# Fitting an antibody to ribosomal protein uS19

The target is small ribosomal subunit protein uS19 from Candidatus Vidania fulgoroideae: MKFCDFKLLKKINNYYEGKIKFIKTWSRSSTILPKFVGLTIFVHNGKKHIPVYVSENMIGYKIGEFSHTKISPKHKK

The starting binder is an antibody Fv: VH: EVKLEESGGGLVQAGGSMKLSCVASGFTFSDYYMNWVRQSPEKGLEWVAEIRSKRFSYATHYAESVKGRFSISRDDSRSTVYLQMNNLRAEDTGIYYCTRNDQRVSIVFDYWGQGTSVTVSS VL: DIVLTQSPASLAVSPGQRATISCRPSESPSDDGEILMNWFQQKPGQPPKLLIYAEFNLASGVPARFTGSGSGTDFSLNIHPMEEDDIAMYFCQQITLTKYTFGGGTKLEIK

Modelled complex:
Amino acid sequence: MKFCDFKLLKKINNYYEGKIKFIKTWSRSSTILPKFVGLTIFVHNGKKHIPVYVSENMIGYKIGEFSHTKISPKHKK
Amino acid sequence: EVKLEESGGGLVQAGGSMKLSCVASGFTFSDYYMNWVRQSPEKGLEWVAEIRSKRFSYATHYAESVKGRFSISRDDSRSTVYLQMNNLRAEDTGIYYCTRNDQRVSIVFDYWGQGTSVTVSS
Amino acid sequence: DIVLTQSPASLAVSPGQRATISCRPSESPSDDGEILMNWFQQKPGQPPKLLIYAEFNLASGVPARFTGSGSGTDFSLNIHPMEEDDIAMYFCQQITLTKYTFGGGTKLEIK
Repeated sequence: MKFCDFKLLKKINNYYEGKIKFIKTWSRSSTILPKFVGLTIFVHNGKKHIPVYVSENMIGYKIGEFSHTKISPKHKK
Repeated sequence: EVKLEESGGGLVQAGGSMKLSCVASGFTFSDYYMNWVRQSPEKGLEWVAEIRSKRFSYATHYAESVKGRFSISRDDSRSTVYLQMNNLRAEDTGIYYCTRNDQRVSIVFDYWGQGTSVTVSS
Repeated sequence: DIVLTQSPASLAVSPGQRATISCRPSESPSDDGEILMNWFQQKPGQPPKLLIYAEFNLASGVPARFTGSGSGTDFSLNIHPMEEDDIAMYFCQQITLTKYTFGGGTKLEIK
């Protein structure tokens, strides 16, 4: 079974229940689960929290892979 | 372009009731959380109420100062959010703004309407 | 309830110089997982406009001369270089786990 931080799971549930207004985590190694899809999670990149919108194609990856520590080279418009 | 247009404000006696409306256009209304924020010279900006999107069961949340007196609701088919205000008090006087939250990036209050003025006389 | 204290209440800055606006929440900081801090600009006769969200991130269309900083109980908005178009009221706004709270505002003027 892939790892997922208990504190993050609790925050996800609390958000669905309307008890909290946002989700912030330091657990970059947590595996994205189906319940995460459609949520925005602020994930620490080593310096600050980056908002990560979770889509279906991200399930199974570690959430930290989407909270970059450096800006990627610019794409051409 | 995103537009939010409030209406329904005016003068009302203390203890009275009033219903505000906000019509939205230029975005997929059903995907966004909607909020009311009020402003007065004495108290500045104050959050009043929030209603979530259909995906989150239209869950509502209220500032403590209005809980039990105000009710937020929405009609997604009309792209409209409402604020029912009961048992109005002098401290409820102010400009009431309709504003939206973009849940995809957790950006709150990214667009605001022009506001509608509410005056509660004693 | 948490109160956000902004200082100064009013600030005059010459064009080209740095303007710094402070925002201090009334309660001792918990860990960073319990708040987010935003900044708004309001010009006369207009609704507020989002400048910075989640402490550091520029809202769409906001010039890079606006920067946010801070954590815990000490947050700042910096404007450098100051331009005449920046004359406005500025508000900090905190998201806690359950509510949204605004600061009292800072008036920024040309010196």

The site spans helical residues (K7, K11, Y15, Y16), a loop (G18 to F22) and strands carrying K24, T40, F42, P51 and Y53. Binder residues are always marked VH or VL, and unmarked residues are the target's. Numbering runs sequentially along each chain.

The structures and binding effects described here all come from computation, not experiment. Each step modifies the current lead, initially the starting Fv, and is compared with it.

## The loops facing K21 and K48

Problem: What does VL T96->S/T98->Y do in CDR-L3?

Solution: It comes out behind in the prediction. VL S96 only grazes K21 and F22, like the threonine, while VL Y98 now rests against K19. That added contact does not explain the loss.

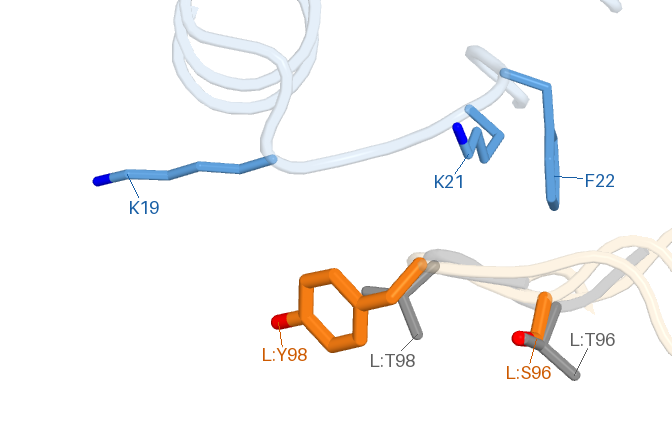
VL T96->S/T98->Y near K19, K21 and F22, with old side chains gray, new ones orange and target residues blue. Here and below, any dashes link polar atoms that lie close in one sampled model; a bond that most other predictions lack is treated as absent in the text.

Problem: How does VL F56->G/K99->A, in CDR-L2 and CDR-L3, fare?

Solution: Predicted affinity is higher, and this becomes the current lead. VL 56 trades ring packing on K48 for a backbone hydrogen bond, and VL Y53 and VL N57 gain contact with P51 and K48, respectively. VL 99 still only skims K21, but removing its positive charge may suit this lysine-rich surface. Either substitution could be responsible.

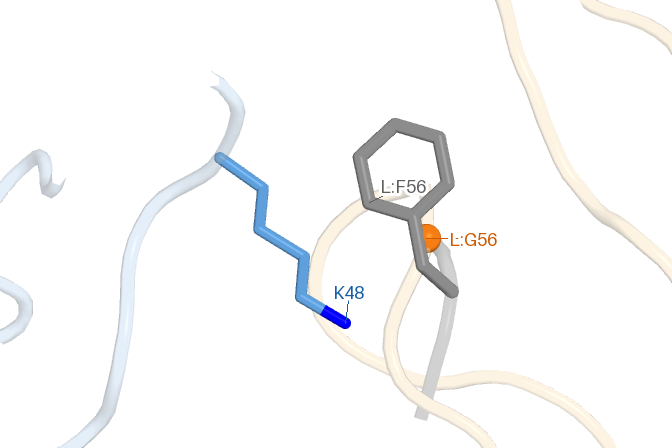
VL F56->G beside K48.

Problem: What follows from VH R52->W in CDR-H2 with VL G56->H?

Solution: The pair falls behind in the prediction. VH R52 hydrogen-bonds to the backbone of Y15 and I20, whereas tryptophan merely lies against Y15 and G18. VL H56 swaps the hydrogen bond to K48 for packing, and the neighboring contacts just gained disappear.

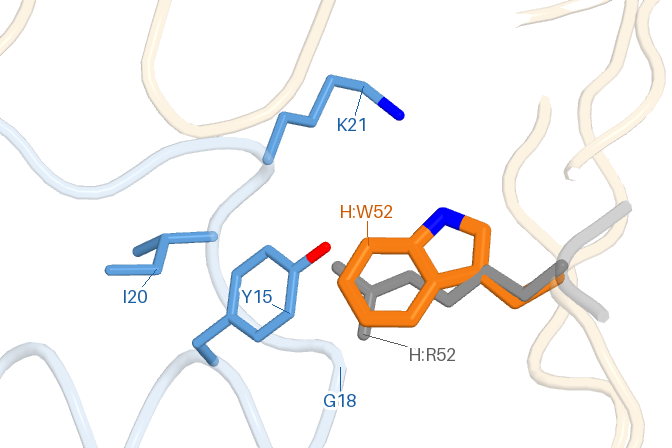
VH R52->W among Y15, G18, I20 and K21.

Problem: How about VH V105->I in CDR-H3 with VL Y100->R in CDR-L3?

Solution: Predicted affinity is lower. VH I105 reaches P51, which valine only brushed. However, arginine replaces the tyrosine against K21, bringing like charges together, and the salt bridge from VH E50 to K21 is lost. Repulsion is a plausible cause.

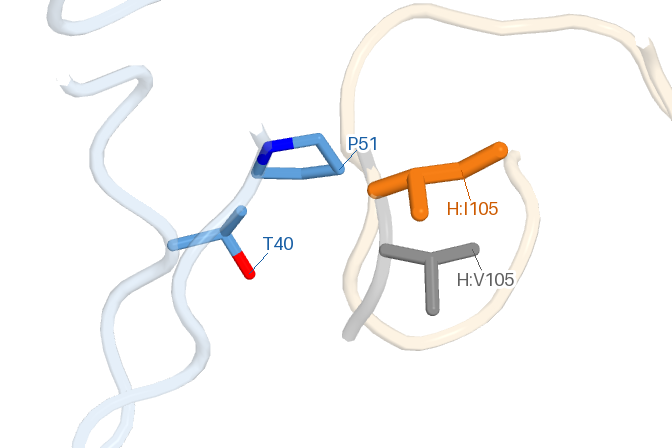
VH V105->I with T40 and P51.

Problem: Where does VL E34->D/L97->N, in CDR-L1 and CDR-L3, land?

Solution: It comes out ahead in the prediction and takes over as the current lead. The shorter acid sits near K11, and the backbone of VL G33 gains a hydrogen bond to that lysine. VL N97 keeps leucine's contact with I20 but loses a backbone hydrogen bond to K21 in this model. A better fit around K11 may explain the gain, though neither substitution is tested alone.

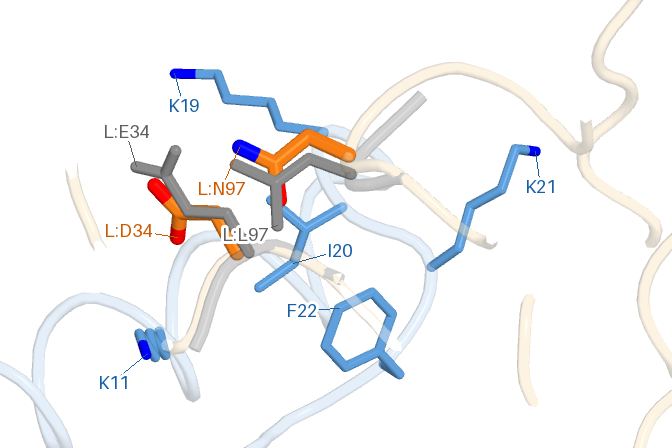
VL E34->D/L97->N near K11, I20, K21 and F22.

Problem: What happens with the reversal VL G56->F?

Solution: Predicted affinity drops. Packing on K48 replaces the backbone hydrogen bond, while VL G33 loses K11, VL D32 loses W26 and VL Y53 loses F42. These wider shifts may matter more than the local exchange.

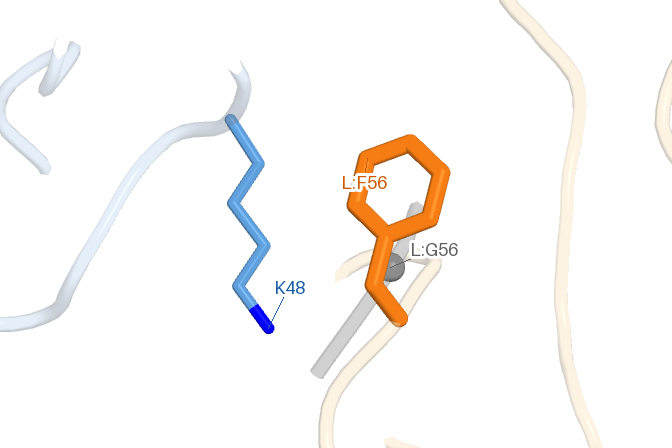
VL G56->F next to K48.

## CDR-H3 and the aromatic patch at F22 and F42

Problem: How does VH R104->M/S106->L perform in CDR-H3?

Solution: It comes out far behind in the prediction. VH M104 preserves the backbone hydrogen bond to T40 and the packing on Y53. VH L106 adds F22 to serine's contacts with T40 and F42, but the light chain loses the same K11, W26 and F42 contacts as in the previous step. The branched leucine may crowd it, although methionine's share is unknown.

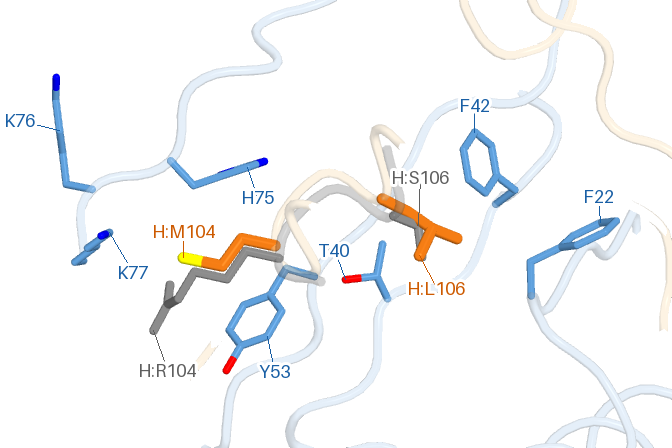
VH R104->M/S106->L with F22, T40, F42 and Y53.

Problem: What does VL I95->V do in CDR-L3?

Solution: Predicted affinity rises, making this the current lead. Valine touches K21 and F22 just as isoleucine does, but CDR-H3 rearranges. VH V105 settles on F42, VH I107 meets K21, and VH S106 leaves T40 and F42 to hydrogen-bond with Y15, while VH Q103 releases T40. Removing one carbon may give that loop room to fit better.

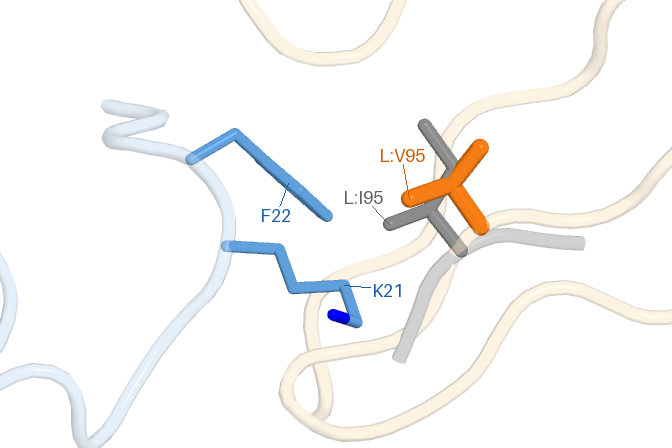
VL I95->V against K21 and F22.

Problem: What comes of VH S106->G with VL A99->S?

Solution: The prediction puts it behind. Glycine gives up serine's hydrogen bond to Y15, though VH Q103 supplies another, and VL 99 remains marginal to K21. VH V105 loses F42, and VH I107 loses K21 and F22, suggesting that a more flexible CDR-H3 packs less well.

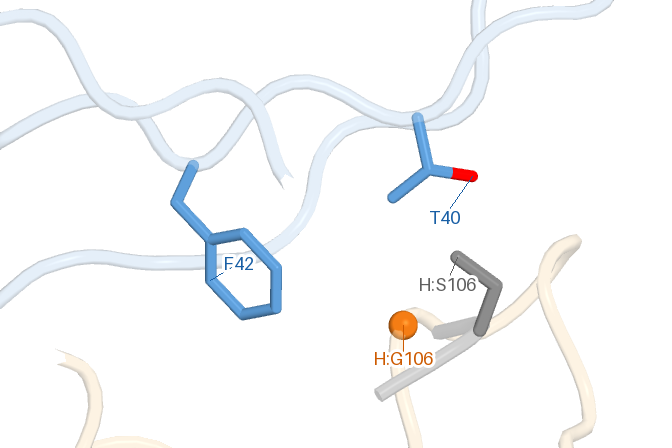
VH S106->G near T40 and F42, with the old binder overlaid on the new pose.

Problem: How does VL L36->S in CDR-L1 fare?

Solution: Predicted affinity is much lower. Leucine spans F22, K24 and F42, while serine reaches only F22, and the CDR-H3 contacts gained with VL V95 come undone. A small polar side chain probably leaves this greasy patch underfilled.

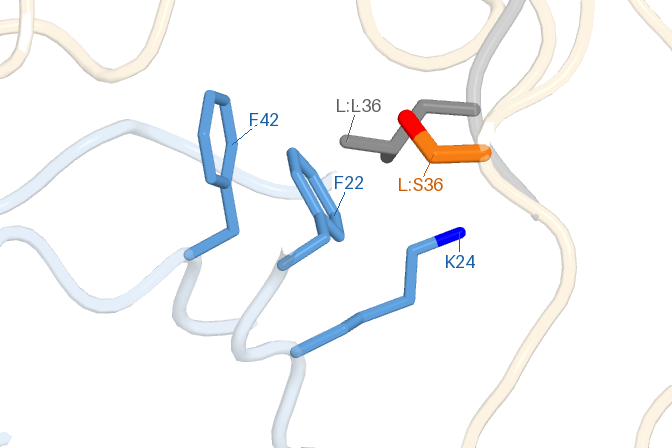
VL L36->S facing F22, K24 and F42.

Problem: And VH S106->R?

Solution: The prediction is about level, so the current lead stays. Arginine exchanges the hydrogen bond to Y15 for one to the G38 backbone. A long side chain evidently can fit here, perhaps because it is flexible and finds a polar partner.

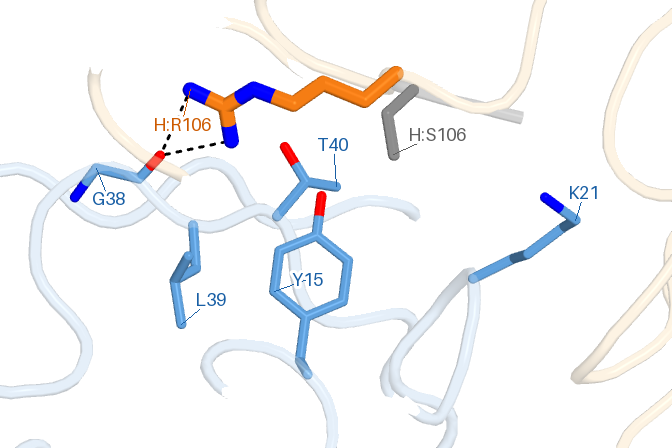
VH S106->R near Y15, G38 and T40.

Problem: What is the effect of VH R104->K?

Solution: Predicted affinity is essentially unchanged, and the substitution is not kept. Lysine retains the charge and the packing on Y53, and the hydrogen bond to T40 comes from the backbone, which both residues share.

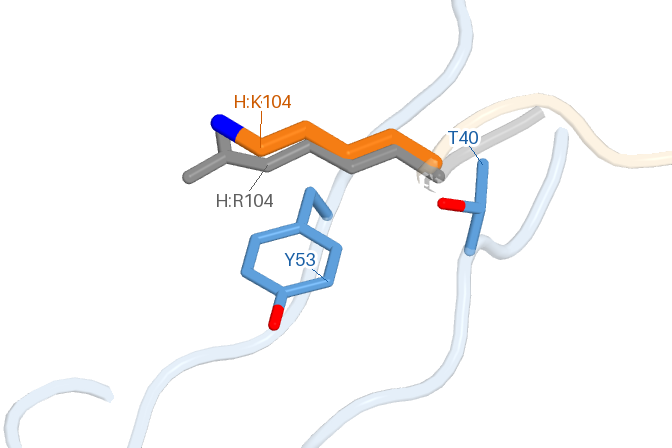
VH R104->K with T40 and Y53.

## CDR-H2 and the light-chain loops

Problem: What does VL G56->F do now that the current lead carries VL V95?

Solution: It roughly ties in the prediction, and glycine stays. Packing again replaces the hydrogen bond to K48, and VL N57 loses its bond to the H49 backbone. The earlier losses at K11, W26 and F42 do not recur, so phenylalanine's cost appears to depend on its surroundings.

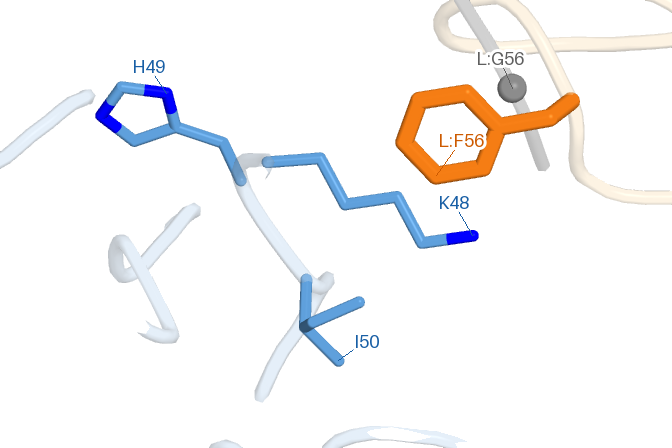
VL G56->F beside K48, H49 and I50.

Problem: Where does VH R52->Y with VL Y100->H land?

Solution: Far behind in the prediction. VL H100 hydrogen-bonds to K21 and VH Y52 leans on it, but arginine's bonds to the Y15 and I20 backbone vanish. VH Y33 also loses its bond to Y15, VH R55 its bond to Y16, and VH W47 its contact with K21. The polar network around CDR-H2 seems to unravel.

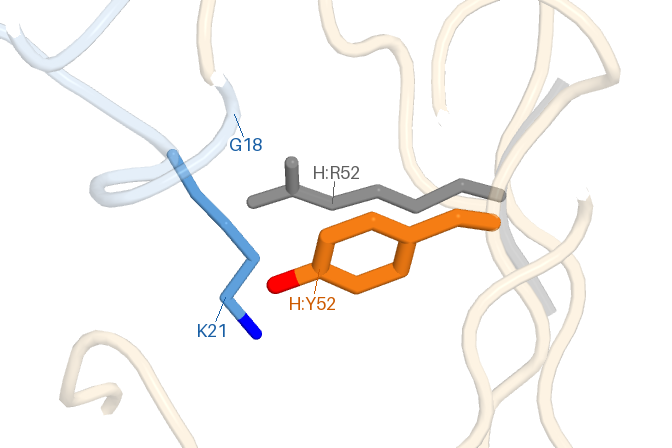
VH R52->Y near G18 and K21, with the old binder overlaid on the new pose.

Problem: What does VL T96->S do alone?

Solution: Predicted affinity hardly moves, and threonine stays. Both residues only brush K21 and F22. This hints that VL T98->Y caused the loss in the first step, although the background has since changed.

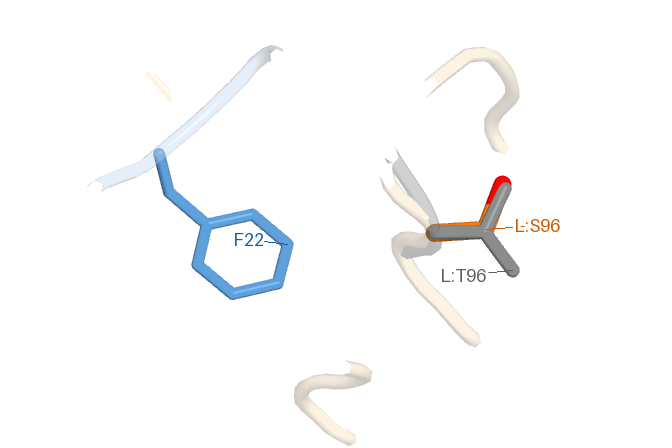
VL T96->S near F22.

Problem: How does VH R52->F with VL L36->M perform?

Solution: Predicted affinity is lower. Phenylalanine touches G18 but cannot donate arginine's hydrogen bonds, and VH Y33, VH W47 and VH R55 lose the same contacts as with tyrosine. VL M36 keeps F22 and F42 but misses K24. Either substitution may contribute.

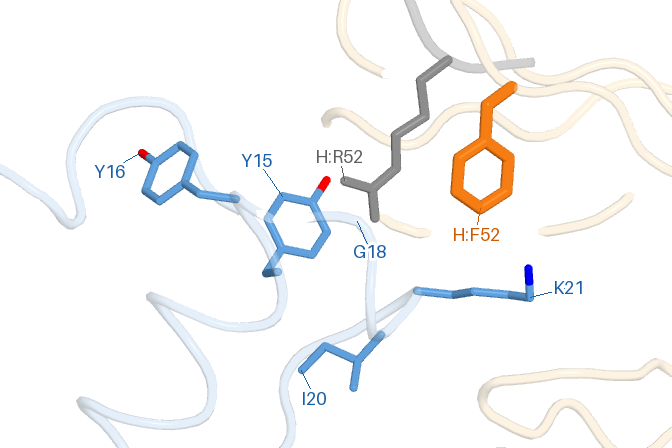
VH R52->F among Y15, Y16, G18, I20 and K21.

Problem: What about VH R55->H/R104->E, in CDR-H2 and CDR-H3?

Solution: It trails in the prediction. VH R55 hydrogen-bonds to Y16 and the backbone of V37 and G38, while the shorter histidine only grazes Y16. VH E104 keeps its T40 and Y53 contacts, so the lost bonds are the likelier cause, though the charge reversal may also count.

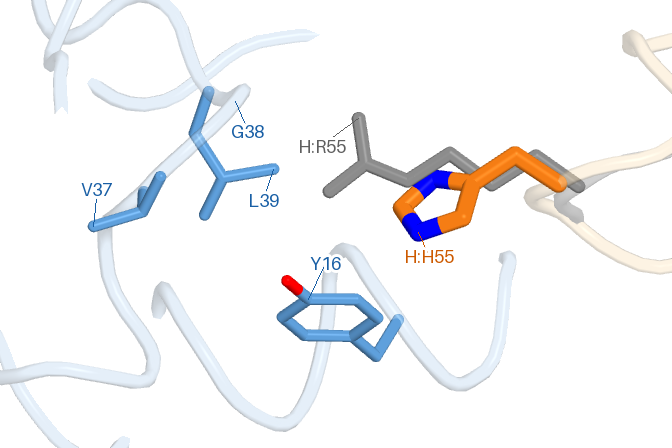
VH R55->H with Y16, V37, G38 and L39.

## The whole interface

The best design carries VL E34->D/F56->G/I95->V/L97->N/K99->A with VH unchanged, and its predicted affinity is far higher than at the start.

Its sequence is: VH: EVKLEESGGGLVQAGGSMKLSCVASGFTFSDYYMNWVRQSPEKGLEWVAEIRSKRFSYATHYAESVKGRFSISRDDSRSTVYLQMNNLRAEDTGIYYCTRNDQRVSIVFDYWGQGTSVTVSS VL: DIVLTQSPASLAVSPGQRATISCRPSESPSDDGDILMNWFQQKPGQPPKLLIYAEGNLASGVPARFTGSGSGTDFSLNIHPMEEDDIAMYFCQQVTNTAYTFGGGTKLEIK

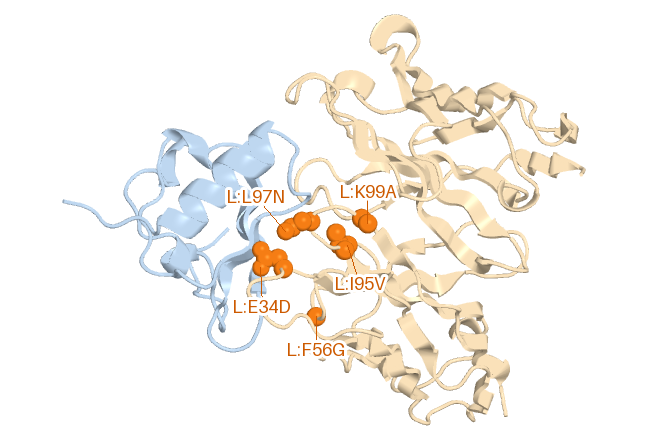
The final complex, with the target pale blue, the binder pale orange and side chains that differ from the start as orange spheres.

The predictions favor long hydrogen-bond donors in CDR-H2, where VH R52 and VH R55 reach the target backbone around Y15, I20, V37 and G38. Every design replacing either with a ring falls behind, though always alongside another substitution.

The F22 and F42 patch favors well-sized hydrophobic side chains: leucine at VL 36 and compact valine at VL 95, supported by VH V105 and VH I107. VH 104 accepts arginine or lysine, and VH 106 serine or arginine. Glycine at VL 56 matches or beats phenylalanine.

The target's lysines pair with acids. In the confidently modelled final complex, VH E50 forms a salt bridge with K21, VL D32 with K7 and VL D34 with K11, while VL Y100 lies against K21. The predictions argue against putting positive charge beside K21, shrinking VL L36 to a polar residue, or trading the CDR-H2 hydrogen bonds for aromatic bulk.